Engineer: The target is a macro domain-containing protein from Bacillota.
Its sequence: MDIRFTNDNIFDVNAESIVYFTDNTLIGEKSNELIENAGERILETIQKLNGCPTGEVKIIPGYNLKQNYVFLSVLPEKIENKVEIELFKSLFNKLFILAEEYKISSFAIDVLYMQTIYGDNYIRLLNNIVRSTDMKYNDYTIYMSKEIN
The starting nanobody, numbered sequentially: QVQLQESGGGLVQAGGSLRLSCAASGRTSSLLSMGWFRQAPGKEREFVAAVDFPFDVTYYADSVKGRFTISRDNAKNTVFLQMNSLKPEDTAVYYCAGQENSRNWRREEYYDYWGKGTQVTVSS

In silico complex, binder last:
Amino acid sequence: MDIRFTNDNIFDVNAESIVYFTDNTLIGEKSNELIENAGERILETIQKLNGCPTGEVKIIPGYNLKQNYVFLSVLPEKIENKVEIELFKSLFNKLFILAEEYKISSFAIDVLYMQTIYGDNYIRLLNNIVRSTDMKYNDYTIYMSKEIN
Amino acid sequence: QVQLQESGGGLVQAGGSLRLSCAASGRTSSLLSMGWFRQAPGKEREFVAAVDFPFDVTYYADSVKGRFTISRDNAKNTVFLQMNSLKPEDTAVYYCAGQENSRNWRREEYYDYWGKGTQVTVSS
Repeated sequence: MDIRFTNDNIFDVNAESIVYFTDNTLIGEKSNELIENAGERILETIQKLNGCPTGEVKIIPGYNLKQNYVFLSVLPEKIENKVEIELFKSLFNKLFILAEEYKISSFAIDVLYMQTIYGDNYIRLLNNIVRSTDMKYNDYTIYMSKEIN
Repeated sequence: QVQLQESGGGLVQAGGSLRLSCAASGRTSSLLSMGWFRQAPGKEREFVAAVDFPFDVTYYADSVKGRFTISRDNAKNTVFLQMNSLKPEDTAVYYCAGQENSRNWRREEYYDYWGKGTQVTVSS
């Protein structure tokens, strides 16, 4: 697995997919930037999903984005106990299962958002995911976007 | 391996219509998308339209939106480009392309398979 840090805006990253963090309704204010960049067609797709539980991920087309696919991902609001850690891990495990199905091997992740909600502990959480990935022969490239919007 | 064969090109007057077909053969189940590109004399090849197979979502270049429609048949081995309200600026060699990866569908370098092209000529 190849990890790259970038100051580029997540929508400008040359990756096959975006890991986009939003609320469990999928249509709250956190999703406004996604809709603005992807265009109006993505809103209809998001609405048909009828939300997404915490610790879950759903894949949709990227529409007008540079990236072909979006992983709509609902992180736990905090990581203070074992249940919340397992939700975080479960989200990424499900994300990588979907990635294999759609032949996705590159991801742009908004790590500034994760740092905002988890503090510097997000680095340890991500390292645990990378180490615990049960994928063989994968050519995954993860772009960790740190651009402040 | 996938082989792509275009048909339906020709000469048409401005304002007319043409329908291009692209028949795919071989390991067609490996395709995640198919698209059309075009190249006018002295210009770079440019994106025209694409369809994403997992979601059946269509994409168009701004220059052809509202005039061109990409579709695929129920057997999913043939993709069509319906070209309406044709202009002299649409004159080009049109190429069918197939993609086995999830990279950006607008970029020609991300397409794995290419047809030989079919000439479309729009006279004024």

Analyst: Every structure and change in binding here comes from computation, not measurement.

Engineer: What does the first step, T58W+Y59E+N104V, do to the nanobody?

Analyst: The modelled interaction gets far weaker, with no reliable pose. In the parent, CDR2's T58 makes a backbone hydrogen bond to target R41, its neighbour Y59 rests against target Y63, and CDR3's N104 bonds to the backbone of target K66. The three effects can't be separated.

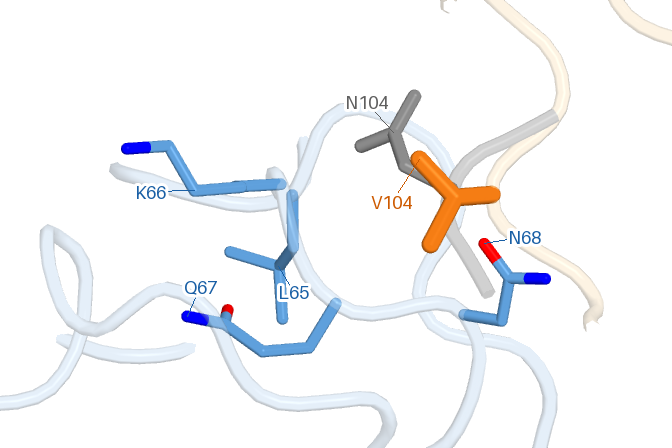
N104V overlaid on the parent's pose near target K66, with the old side chain gray, the new one orange and target residues blue. These views use one predicted model apiece and draw its polar contacts as dashes; only those that persist from model to model count as bonds in the text.

Engineer: And S30R+F55I+S102R?

Analyst: A much weaker modelled interaction, again without a dependable pose. Binder S30, in CDR1, had a backbone bond to target K103, F55 lay against target I59, I60, P61, Y69 and Y102, and S102 bonded to target N68 and Y102. Losing the ring or adding two bulky arginines could each be costly.

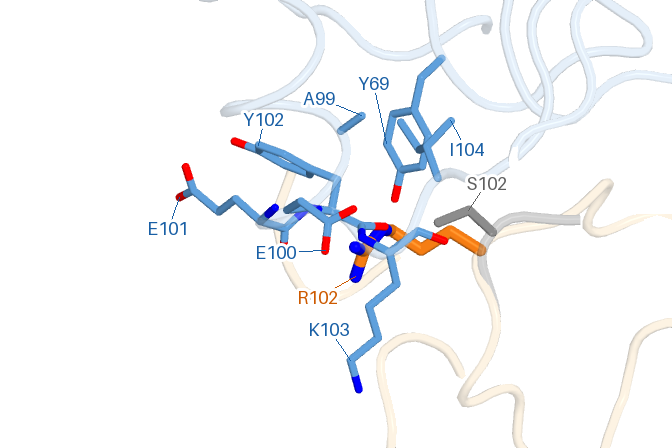
S102R overlaid on the parent's pose near target Y69, Y102 and K103.

Engineer: What about D52E+Y59F+R103Y?

Analyst: The modelled interaction weakens greatly, and the placement is uncertain. Besides binder Y59, this alters D52, which hydrogen-bonds to target Y69, and R103, which lies against target E16. Any of them may be responsible.

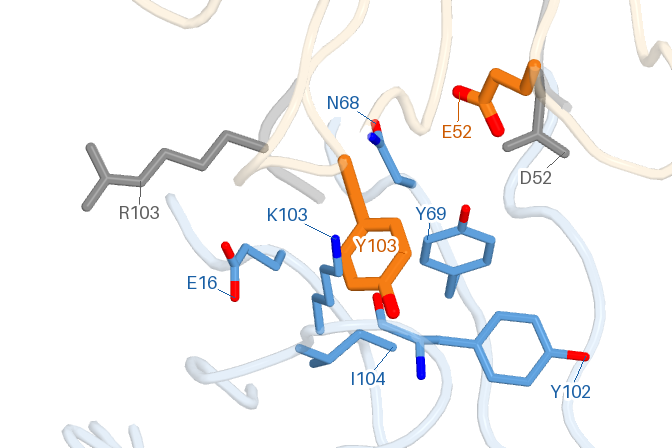
R103Y and D52E overlaid on the parent's pose near target E16, N68 and Y69.

Engineer: S102T alone?

Analyst: The modelled interaction gets weaker. Threonine's extra methyl comes with packing against target Y69 and I104, and binder D52 now leans on that tyrosine too. But serine's two hydrogen bonds and its contact with target E16 vanish, apparently a poor trade in this parent.

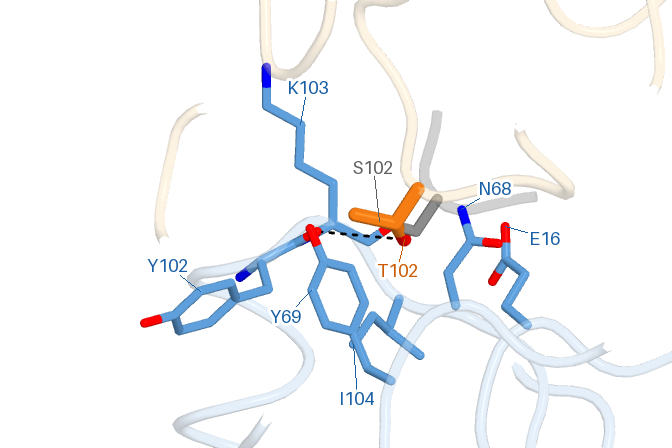
S102T among target E16, N68, Y69 and I104.

Engineer: How does S30Y+V57L+N101R fare?

Analyst: It makes the modelled interaction far weaker, leaving no trustworthy pose. Binder S30 bonded to target K103, V57 sat against target P61 and Y63, and N101 only grazed target E16. All three grow, so crowding is possible.

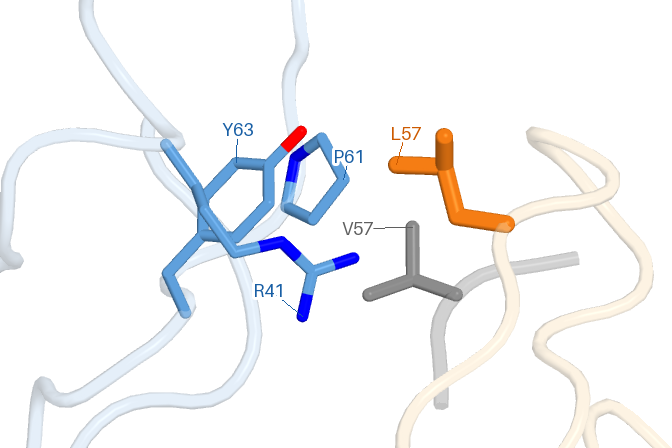
V57L beside target R41, P61 and Y63.

Engineer: Next is P54I+V57T+Y59D.

Analyst: The modelled interaction is much weaker, and no pose is convincing. Binder P54 touched target Y102, while V57 and Y59 covered target Y63. Making those last two more polar may spoil a hydrophobic contact, though neither is changed alone.

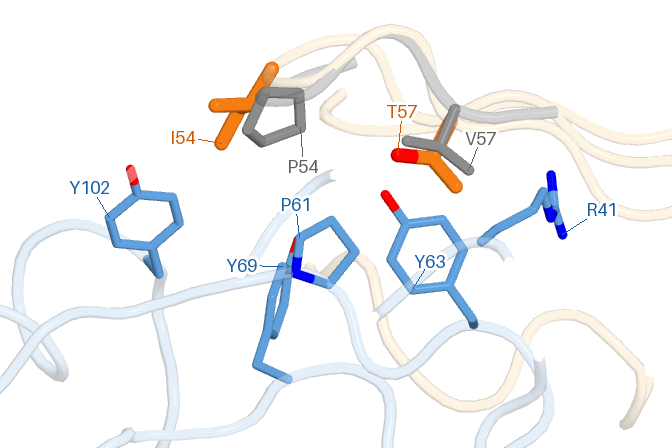
V57T and P54I overlaid on the parent's pose near target P61, Y63 and Y102.

Engineer: And F55Y?

Analyst: One added hydroxyl leaves the modelled interaction far weaker and the pose unsettled. The binder's phenylalanine nestles in the largely hydrophobic patch around target I59, I60 and P61, which probably offers a hydroxyl no room or no partner.

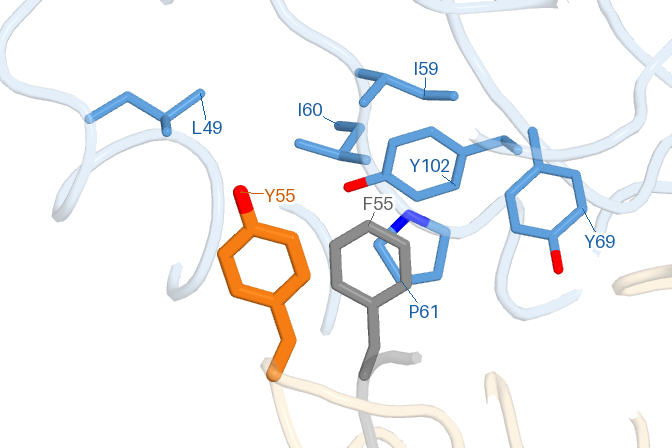
F55Y among target I59, I60, P61, Y69 and Y102.

Engineer: What happens with Q99R+S102T+E108G in CDR3?

Analyst: The modelled interaction gets stronger, making this the new parent. Binder T102 now hydrogen-bonds to target E16 and keeps serine's backbone bond to target N68, while binder W105 gains a bond to the backbone of target Y63. Binder S30 loses its bond, and R103 its packing on target E16.

Binder position 99 only brushes target N68 before and after, and 108 has no stable contact. Since S102T alone did harm, one or both companions seem to matter, perhaps through loop shape or charge.

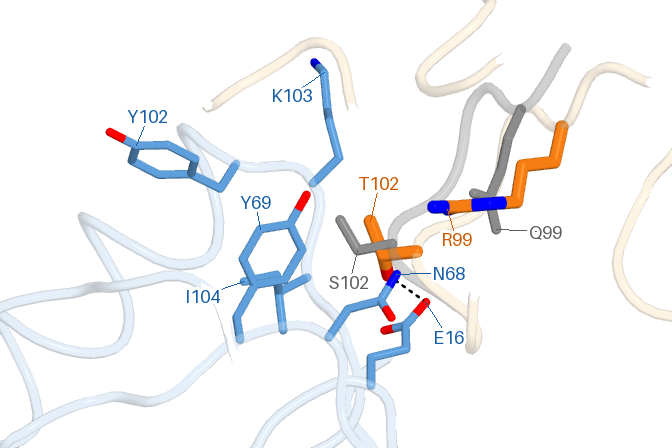
S102T and Q99R with target E16, N68 and Y69.

Engineer: From there, P54Q?

Analyst: A stronger modelled interaction, so the mutation is kept. Proline merely rested against target Y102. Glutamine preserves that contact and adds hydrogen bonds to that residue's backbone and to target Y69. Its amide seems to reach polar groups that proline left unused.

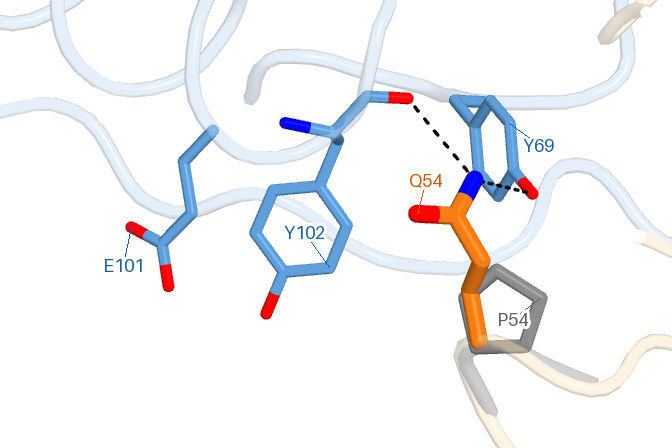
P54Q beside target Y69 and Y102.

Engineer: What does W105I do?

Analyst: It strengthens the modelled interaction and joins the parent. Tryptophan's bond to the backbone of target Y63 gives way to one from isoleucine's backbone to target N68. Binder R106 shifts its bond from the backbone of target N64 to that of Y63, and binder T102 gains one to the backbone of target K103. The smaller side chain may let CDR3 settle better.

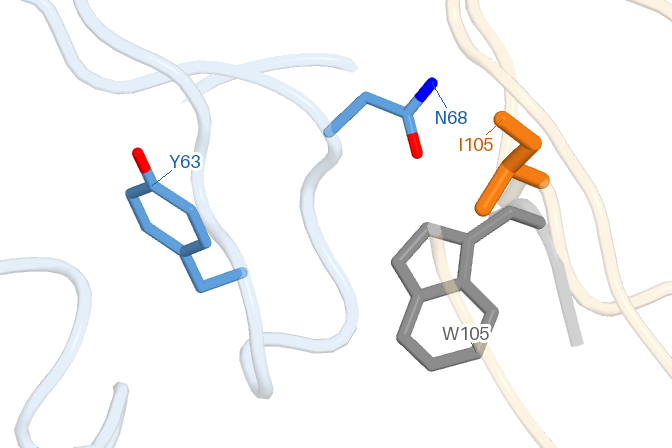
W105I near target Y63 and N68.

Engineer: And R106D, next door?

Analyst: The modelled interaction becomes far weaker. The binder's arginine sits near the like charge of target R41, but it also bonds to the backbone of target Y63. Aspartate holds no lasting contact, and binder D52 loses its packing on target Y69. Arginine's reach and hydrogen bond seem to outweigh any repulsion.

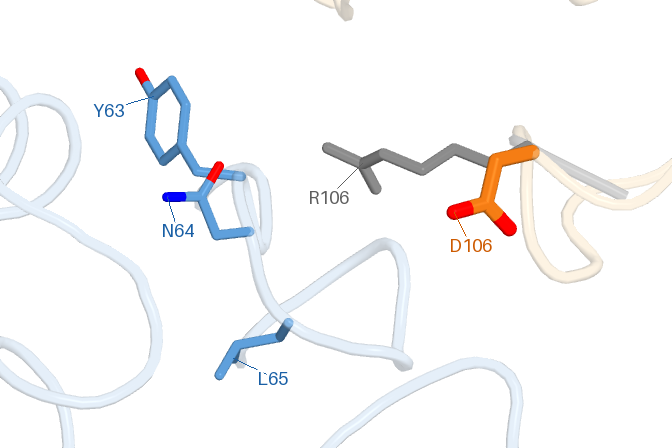
R106D near target Y63, N64 and L65.

Engineer: How about T102K?

Analyst: That weakens the modelled interaction sharply. Lysine touches target Y69, Y102, K103 and I104, but loses threonine's bonds to target E16 and K103. Binder Q54's bond and D52's packing to target Y69 go too, as does binder L32's contact with target K103. The long chain probably displaces its neighbours.

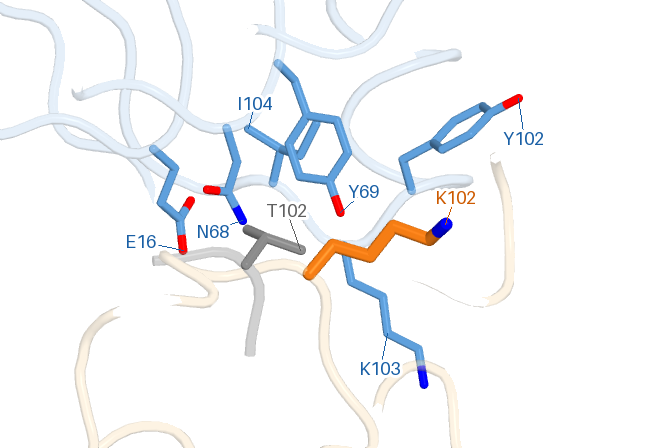
T102K among target E16, Y69, K103 and I104.

Engineer: N104L?

Analyst: The result is a far weaker modelled interaction. Leucine lies against target N14 and K66 but can't replace asparagine's bond to the K66 backbone. Binder R103 gains a salt bridge with target E16, and I105 packs against target N68, yet these evidently don't compensate.

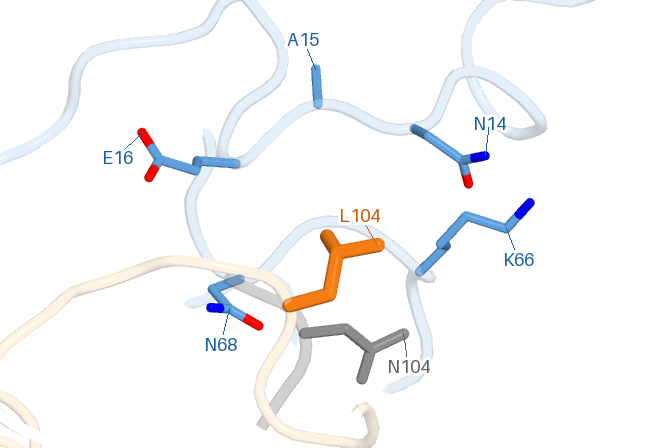
N104L near target N14, E16 and K66.

Engineer: What about Y110I, later in CDR3?

Analyst: The modelled interaction gets much weaker. In this parent the tyrosine only skims target N14. Isoleucine makes no steady contact, and binder T102 loses its packing on target K103. These small changes don't explain so large a drop; the ring may support the loop.

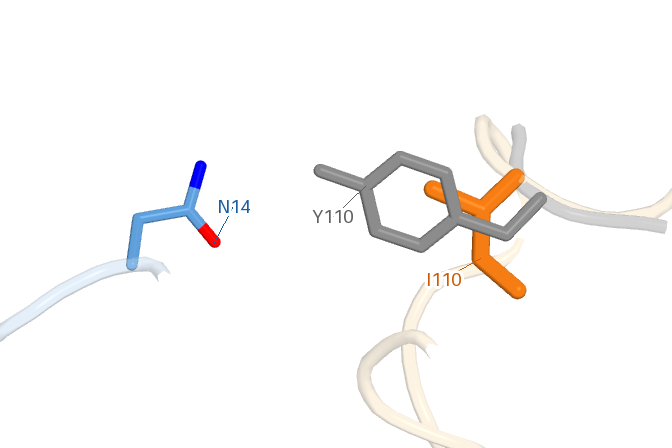
Y110I near target N14.

Engineer: And D52T+R103L+Y110H?

Analyst: Far weaker is how the modelled interaction comes out, with no credible pose. Binder D52 bonded to target Y69, R103 contacted target E16 and N68, and Y110 lay at the edge. The loss can't be assigned to one mutation.

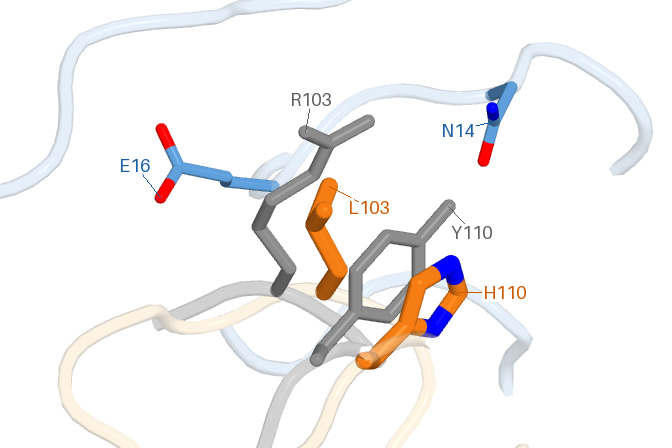
R103L and Y110H near target N14 and E16.

Engineer: What does T58G change?

Analyst: The modelled interaction stays about the same, so the parent stands. Glycine keeps the bond to target R41, which uses the binder's backbone and apparently needs no side chain.

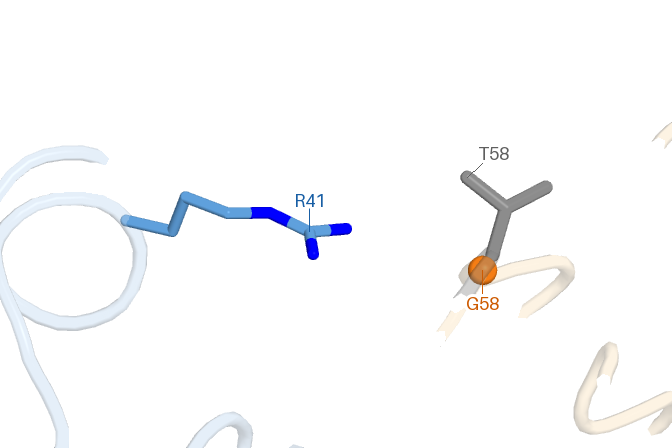
T58G beside target R41.

Engineer: Which design comes out best overall?

Analyst: The one carrying P54Q+Q99R+S102T+W105I+E108G. Its modelled interaction is far stronger than the starting one, and its interface is confidently predicted.
Its sequence: QVQLQESGGGLVQAGGSLRLSCAASGRTSSLLSMGWFRQAPGKEREFVAAVDFQFDVTYYADSVKGRFTISRDNAKNTVFLQMNSLKPEDTAVYYCAGRENTRNIRRGEYYDYWGKGTQVTVSS

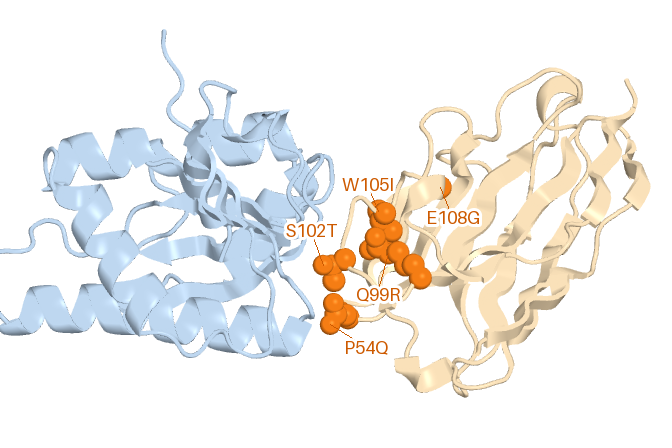
The final complex, with the target pale blue, the binder pale orange and side chains that differ from the start as orange spheres.

Engineer: So what does this target want from a binder?

Analyst: In CDR2, the predictions favor phenylalanine at 55 on the patch around target I59 and P61, with D52 and Q54 hydrogen-bonding to target Y69. Binder V57 and Y59 cover target Y63, though neither is changed alone, while 58 contributes through its backbone.

In CDR3, they favor a small hydroxyl-bearing residue at 102, with threonine helping only in the company of Q99R+E108G. They also favor asparagine at 104 and arginine at 106 to bond to the target's backbone, isoleucine over tryptophan at 105, and keeping tyrosine at 110.

They argue against a hydroxyl on the binder's ring at 55, a long charged chain at 102, an acid at 106, and giving up the hydrogen bonds at 102 or 104 for extra packing.